User: The target is a TfoX N-terminal domain-containing protein from Bythopirellula, possibly a single domain of it: MFGGVCFMANGNMCVGAWKGSLVVRLARKKHDETQSETHVRPMDITGKVMRGWALVESAGIKSGSVLKSWVHRAAKFAELLPAK

The starting binder is an antibody Fv: VH: EVQLQESGPSLVKPSQTLSLTCSVTGDSDTYVERSWIRKFPGNKLEYMGYIDPEGSTEYHPSLKSRISITRDTSKNQYYLQLNSVTTEDTATYYCARGAAGYWGQGTSVTVSS VL: DIVLTQSPATLSVTPGDSVSLSCRASQSIKDYLHWYQQKSHESPRLLIKYATSLMSGIPSRFSGSGSGTDFTLSINSVETEDFGMYFCQQTSSFPPTFGGGTKLEIK

Predicted structure:
Amino acid sequence: MFGGVCFMANGNMCVGAWKGSLVVRLARKKHDETQSETHVRPMDITGKVMRGWALVESAGIKSGSVLKSWVHRAAKFAELLPAK
Amino acid sequence: EVQLQESGPSLVKPSQTLSLTCSVTGDSDTYVERSWIRKFPGNKLEYMGYIDPEGSTEYHPSLKSRISITRDTSKNQYYLQLNSVTTEDTATYYCARGAAGYWGQGTSVTVSS
Amino acid sequence: DIVLTQSPATLSVTPGDSVSLSCRASQSIKDYLHWYQQKSHESPRLLIKYATSLMSGIPSRFSGSGSGTDFTLSINSVETEDFGMYFCQQTSSFPPTFGGGTKLEIK
């Protein structure tokens, strides 16, 4: 667990909050592309980079529209995962 | 895989407008910021500005009066317009995904009479 | 604008040597420092994000360190494919700015 609030889709983690940042889970193949986005950090709170996961800093979430976009991307990916 | 490719004229006359296109292929993602960066002769890099997913832009202060970054999301294309060019705008122009990430191939532009 | 100063301007080395490239910022940028490699006739390639985070597909001989104003890119045992230009970039303040580059060349 990340020690914060998280939202699940079909039993898979979709988005969460951690120390003012948004935690999102996206496709592993998209990892480097996601990391190219401004205000996006590697998710490494476990001691190593978790591919497919990202931390979006609060500065990168300027509006509710931007937040909805991140949540939509994460939810769309979570729908492709086997239910748990 | 995402690919970015710049296109446009390689030669522009002083005082004209430089217009470049960034075509994105591989993975169409309309939720990411797109930026333009240029590399001057002598290896100096300059971040020109970006357009975000909502269509909002932010430009380098030195270019603010003559730059425009736009997009056509239906074509997955992003555009740079730089008005009133001078020989000092001679550079290789790159489009990029985000501020630190994937860069296009680059296109060389010479401003000369 | 935040100025990034890279040194040395040129490093001439033999494959197998270990090297360090310096990037210094005119004010604190915390860890908002990124390293790029650009080989001849290629576009820049992101090596390290946020001072220390190695991007996927980058060999483990590359590493980054530093925070605040002083940053280092290290290459342990340089290989022939490593020759080219190296740029640092800050994203702490808009506009993002780049260092002047370090050329890594064969001795």

Where is the site?

Advisor: It centres on target K30 to P42, where a helix bearing acidic D32 and E33 leads through E37 and T38 into a short strand. Target R51, E57 and a helical stretch from S65 to R73 complete it.

All structures and binding outcomes here come from computation, not measurement. Numbering is sequential along each chain, with HC and LC marking the binder's heavy and light chains. The starting design, which has no reliable pose on the target, is the first incumbent, meaning the best design so far.

User: With HC D52L in CDR-H2 and HC G98D in CDR-H3, would you call the result a stronger or weaker binder?

Advisor: Weaker, by prediction. One loop trades a negative charge for a hydrophobic group, while the other gains a charge in place of flexible glycine. Neither design docks convincingly, so contacts cannot explain the drop.

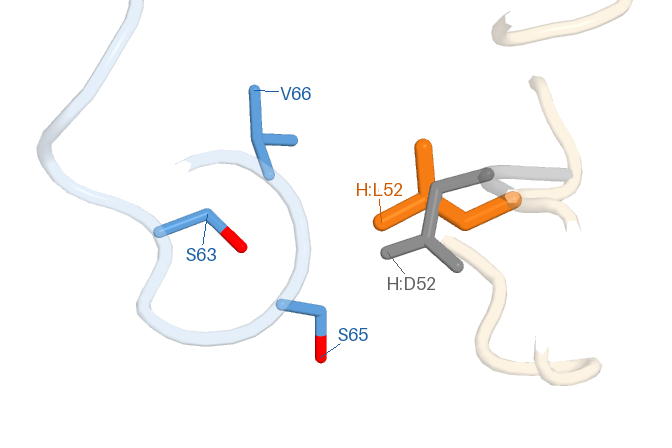
HC D52L near target S63, S65 and V66, with the old side chain gray, the new one orange and target residues blue. Throughout, dashed lines are the polar contacts of just the one model drawn; the description keeps to bonds found in a majority of the models.

User: Tell me what HC Y31N in CDR-H1 plus HC E54D in CDR-H2 does to affinity.

Advisor: It lowers predicted affinity. An aromatic ring gives way to a small amide, and an acidic side chain shortens. The pose remains uncertain, leaving the cause open.

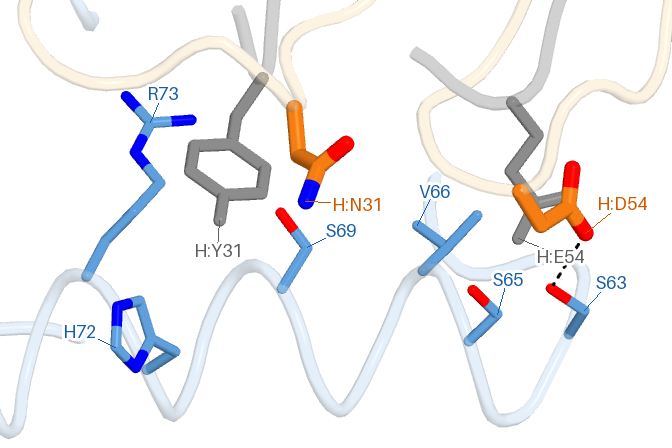
HC Y31N and HC E54D with target S63, S65, V66, S69, H72 and R73.

User: If we swap in HC Y31N with HC G98L, does the binder hold on any differently?

Advisor: Yes, it is predicted to lose hold. Leucine adds hydrophobic bulk to CDR-H3, but there is no trustworthy pose in which to judge either replacement. The starting design is still the incumbent.

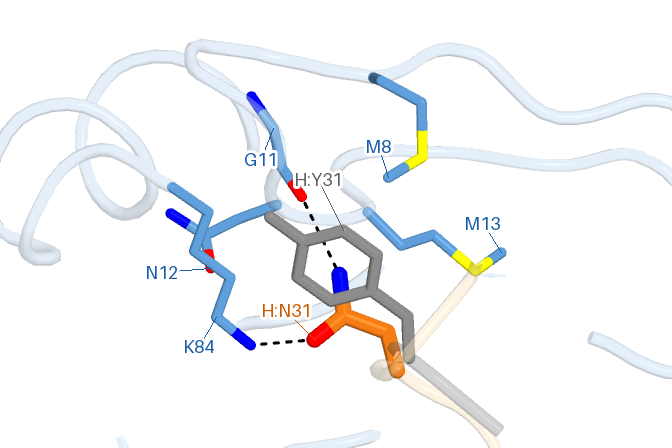
HC Y31N with target M8, G11, N12, M13 and K84.

User: Would HC A99F and HC A100G, both in CDR-H3, make a stronger or weaker binder?

Advisor: Stronger, as modelled, and this variant becomes the incumbent. A credible pose emerges, with HC F99 resting against target T38 and HC G100 making no consistent contact. The ring plausibly supplies packing surface that alanine lacks, and glycine may help the loop bend, but their contributions cannot be separated.

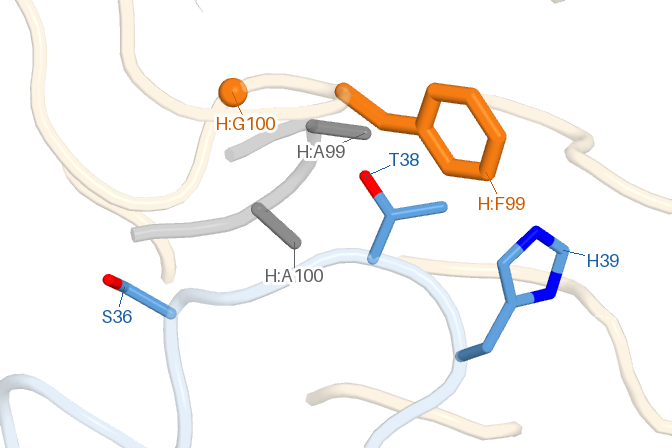
HC A99F and HC A100G with target S36, T38 and H39.

User: What does HC G98R, in the same loop, do to affinity?

Advisor: It lowers computed affinity. HC G98 only grazes target T38, and with arginine there the pose becomes unreliable. The loop may need glycine's small size or backbone freedom, which would also fit the aspartate and leucine variants.

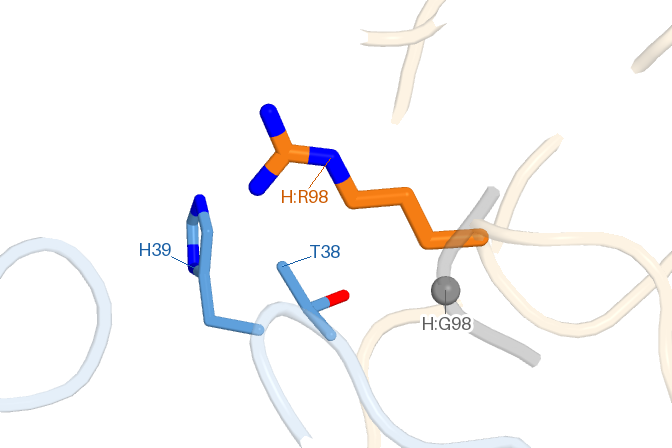
HC G98R beside target T38 and H39.

User: Does HC E33D in CDR-H1 change the binder's hold?

Advisor: Yes, the predicted hold loosens. HC E33 packs against and hydrogen-bonds to target T38, and forms a salt bridge with target K62. The aspartate variant has no dependable pose. Since it keeps the charge but is a methylene shorter, reach probably matters.

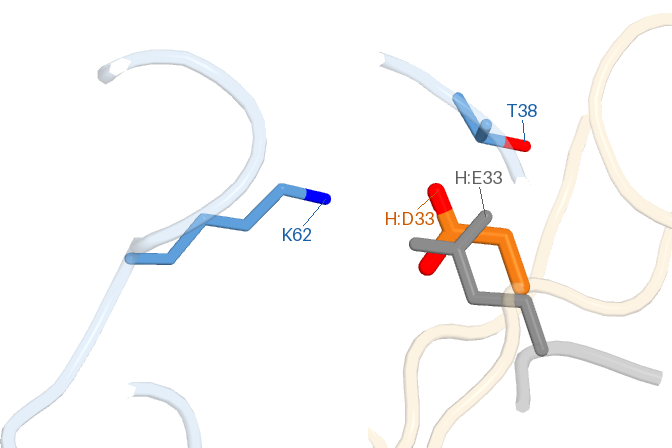
HC E33D with target T38 and K62.

User: Is the binder stronger or weaker with HC G101A in CDR-H3 and LC S56D in CDR-L2?

Advisor: Far weaker, by prediction. In the incumbent, HC G101 brushes target S36, and LC S56 hydrogen-bonds to target D32 and R51. The variant cannot be placed with confidence. Aspartate might repel target D32, or alanine might crowd CDR-H3, and both could apply.

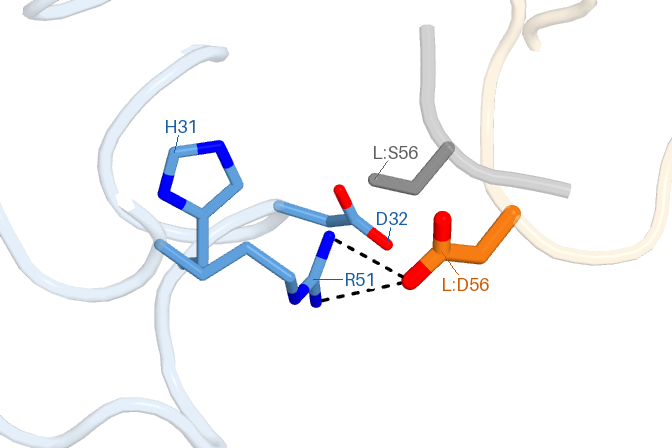
LC S56D with target H31, D32 and R51.

User: Tell me how affinity responds to HC F99Y together with LC Y32L in CDR-L1.

Advisor: It is expected to fall. HC F99 lies against target T38, while LC Y32 packs against and hydrogen-bonds to target E57. No clear pose survives the replacements. Leucine's side chain cannot make that hydrogen bond, a possible cause, though the added hydroxyl on CDR-H3 may contribute.

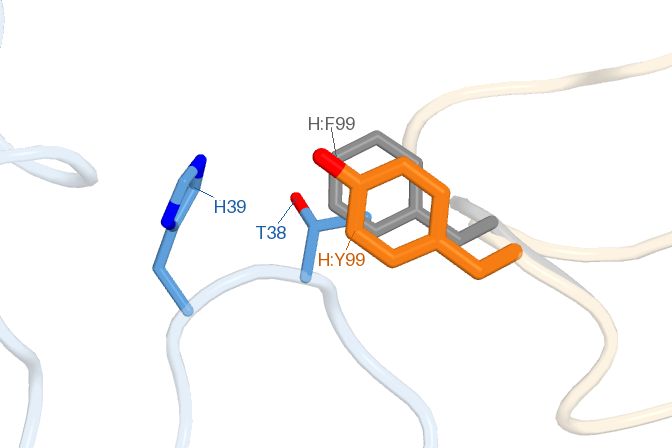
HC F99Y beside target T38 and H39.

User: If we swap in LC K49Y, in the framework just before CDR-L2, does the binder hold on differently?

Advisor: Yes, it holds better in the model, and this variant is the new incumbent. Lysine hydrogen-bonds to target Q35 and to the backbone of Q35 and V40. Tyrosine instead hydrogen-bonds to target D32 and packs against D32, Q35 and P42, so its ring seems well suited to spanning helix and strand.

The pose also shifts. HC E33 gains contacts with target E37 and the T38 backbone, and HC E54 with target S65, while HC V2, HC Y31 and HC V32 lose packing. The benefit may therefore extend beyond the ring itself.

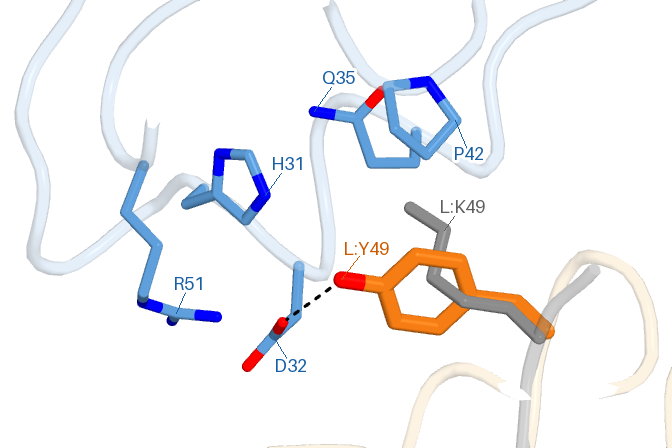
LC K49Y with target H31, D32, Q35, P42 and R51.

User: Would LC Y50T in CDR-L2 give a stronger or weaker binder?

Advisor: A much weaker one, as computed. LC Y50 lies along target V40, R41 and P42 and hydrogen-bonds to the V40 backbone. With threonine, no convincing pose remains. It has a hydroxyl too, but probably lacks the reach and broad face to engage that strand.

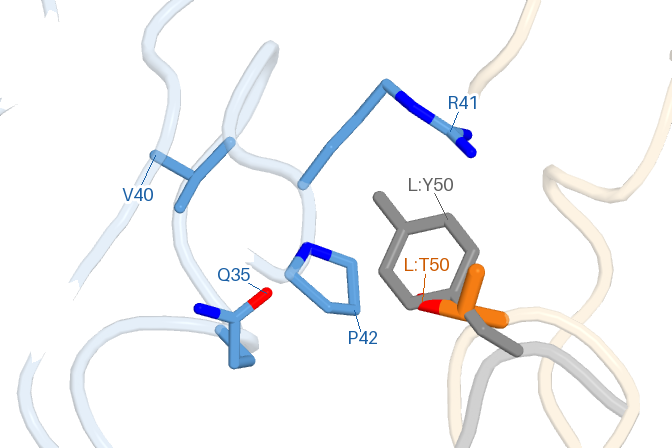
LC Y50T with target Q35, V40, R41 and P42.

User: What do HC Y31H and LC Y49L do to affinity?

Advisor: They lower predicted affinity. Histidine packs against target R73, which HC Y31 only skims. Leucine keeps the packing with target Q35 and P42 but gives up both the packing and hydrogen bond with D32. The contacts that HC E33 and HC E54 gain with LC K49Y also disappear. Hydrophobic bulk alone may be insufficient at LC position 49, although histidine could share the blame.

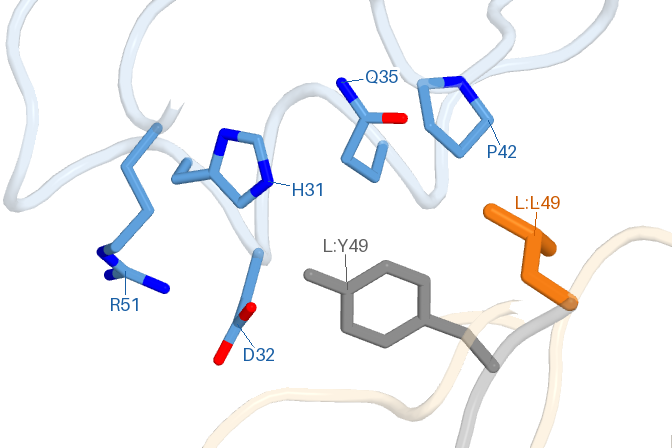
LC Y49L with target H31, D32, Q35, P42 and R51.

User: With HC Y31D and LC Y50E, is the hold any different?

Advisor: Yes, the modelled hold drops sharply. The variant has no reliable pose, having lost one ring that skims target R73 and another that covers target V40 to P42. Given the LC Y50T result, losing the latter is a likely contributor, and glutamate's potential attraction to target R41 apparently does not compensate.

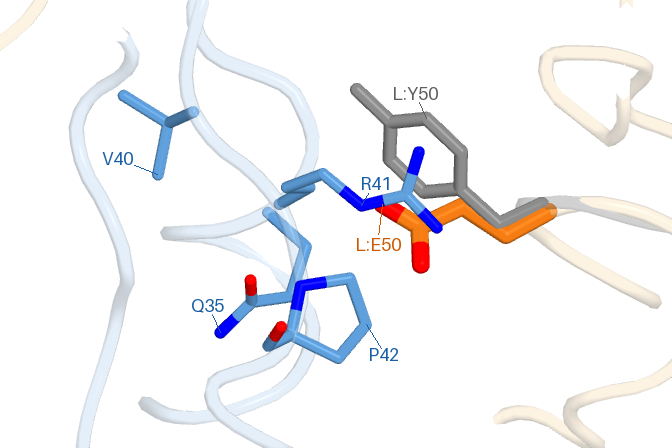
LC Y50E with target Q35, V40, R41 and P42.

User: Would you call HC Y31F plus LC D31G, in CDR-L1, stronger or weaker?

Advisor: Weaker, by prediction. Phenylalanine stays peripheral, brushing target E37 and R73, while glycine removes the salt bridge between LC D31 and target R41. Some contacts form elsewhere, including a hydrogen bond from LC Y49 to target H31, but HC R97 and LC Y50 lose hydrogen bonds to target S36 and V40, respectively. The missing salt bridge is a plausible cause, though it is not isolated.

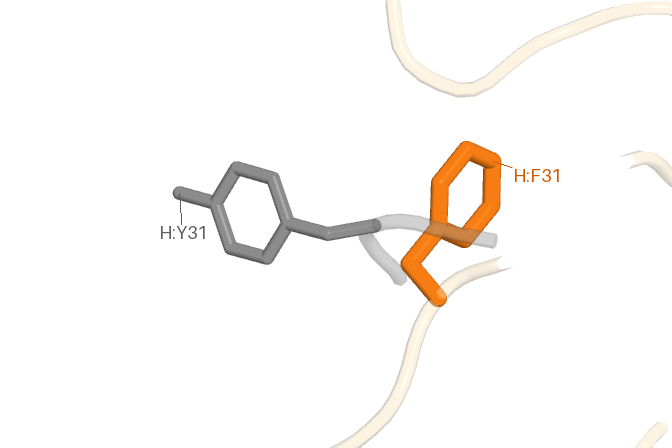
HC Y31F, with no target residue near enough to be drawn.

User: Tell me what LC Y32N does to affinity.

Advisor: It lowers the expected affinity. Tyrosine's packing and hydrogen bond with target E57 are exchanged for a hydrogen bond to target R41, and HC E54 loses its packing against target S69. Alongside the leucine variant, this suggests that the position benefits from a ring and hydroxyl together.

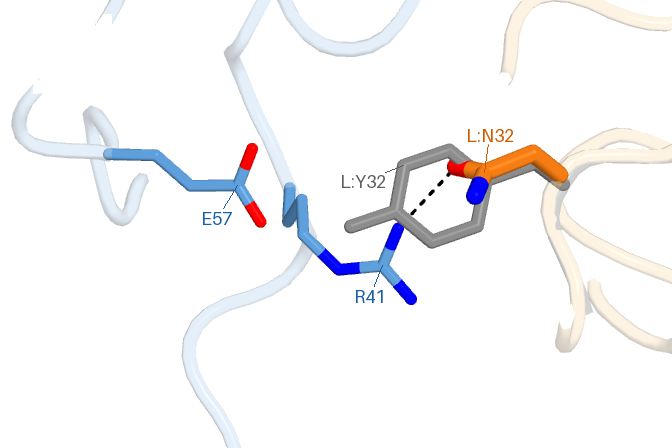
LC Y32N with target R41 and E57.

User: If we swap in HC D52N and, in CDR-L2, LC M55F, does the hold change?

Advisor: Yes, it is predicted to tighten, and both replacements pass into the incumbent. Methionine packs against target D32, whereas phenylalanine covers E33 as well. HC D52 has no consistent contact, and asparagine just reaches target V66. HC E54 loses its packing against target S69. Wider coverage of the helix could help, as could less negative charge facing an acidic site, but neither replacement is tested alone.

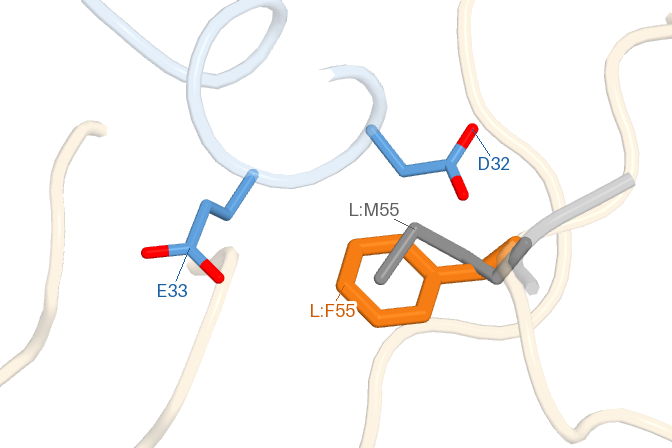
LC M55F beside target D32 and E33.

User: Do HC R97Y and HC F99Y, both in CDR-H3, make the binder stronger or weaker?

Advisor: Far weaker, as modelled. HC R97 forms salt bridges with target E33 and E37, and its backbone hydrogen-bonds to target S36. Tyrosine there merely grazes S36. HC Y99 keeps phenylalanine's contacts, now with target Q35 and S36, and adds packing against E37 and a hydrogen bond to the Q35 backbone. The lost charge pairing probably outweighs those gains.

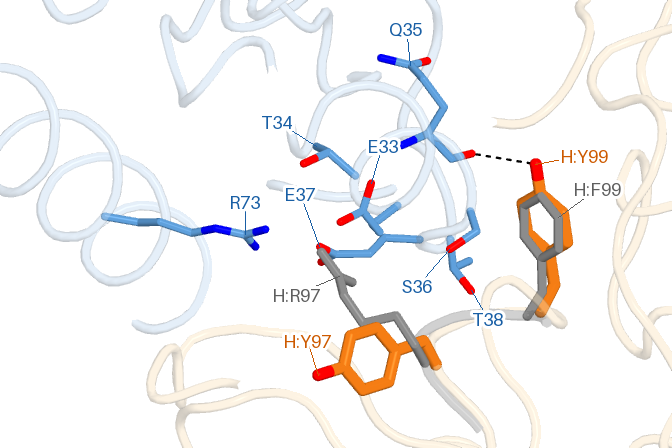
HC R97Y and HC F99Y with target E33 through T38 and R73.

User: What does HC G101K do to affinity?

Advisor: It greatly lowers computed affinity. Glycine hardly meets target S36, while lysine packs against it and hydrogen-bonds to the backbone of target E37 and V40. However, HC R97 loses its hydrogen bond to target S36 and its packing against E37, and HC E54 loses its hydrogen bond to target S65. A side chain here seems to disturb its neighbours, which would also fit the variant containing HC G101A.

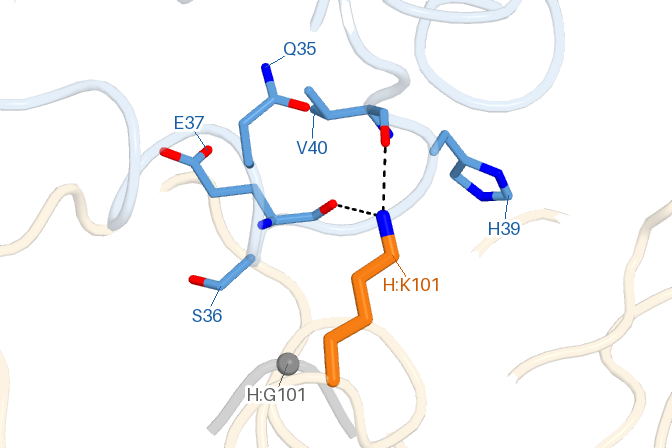
HC G101K with target Q35, S36, E37, H39 and V40.

User: Which design is best overall?

Advisor: The incumbent carrying HC D52N, HC A99F, HC A100G, LC K49Y and LC M55F: VH: EVQLQESGPSLVKPSQTLSLTCSVTGDSDTYVERSWIRKFPGNKLEYMGYINPEGSTEYHPSLKSRISITRDTSKNQYYLQLNSVTTEDTATYYCARGFGGYWGQGTSVTVSS VL: DIVLTQSPATLSVTPGDSVSLSCRASQSIKDYLHWYQQKSHESPRLLIYYATSLFSGIPSRFSGSGSGTDFTLSINSVETEDFGMYFCQQTSSFPPTFGGGTKLEIK

It is predicted to bind far better than the starting design, with moderate confidence in the interface.

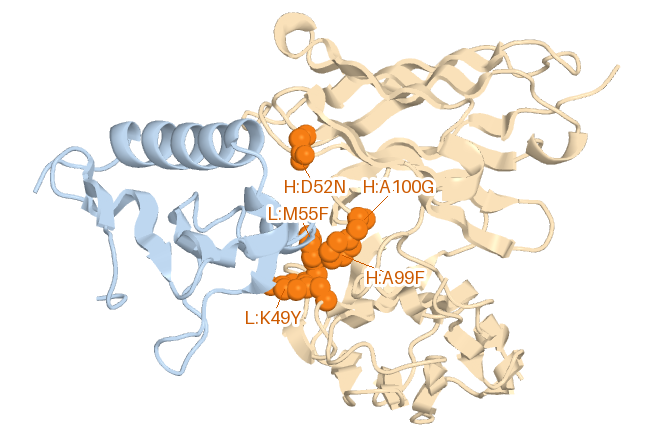
The whole final complex, with the target pale blue, the binder pale orange and side chains that differ from the start as orange spheres.

User: What does this target want from a binder?

Advisor: The predictions favor aromatic rings along the target's acidic helix and adjoining strand: LC Y49 on D32 and Q35, LC F55 on D32 and E33, HC F99 on Q35 and S36, and LC Y50 on R41 and P42. Tyrosine suits places that also offer a hydrogen bond, as LC Y49, LC Y50 and LC Y32 find at target D32, the V40 backbone and E57.

They also favor matched charges, with HC R97 facing target E33 and E37 and LC D31 facing target R41. HC E33 appears to need glutamate's reach to target T38, and small, neutral LC S56 suits target D32. HC Y31 ends up against target S69, H72 and R73, though its own contribution is never isolated.

They disfavor shrinking those light-chain tyrosines, removing the salt bridges, or adding bulk at HC G98 and HC G101, where even new contacts may cost more than they bring.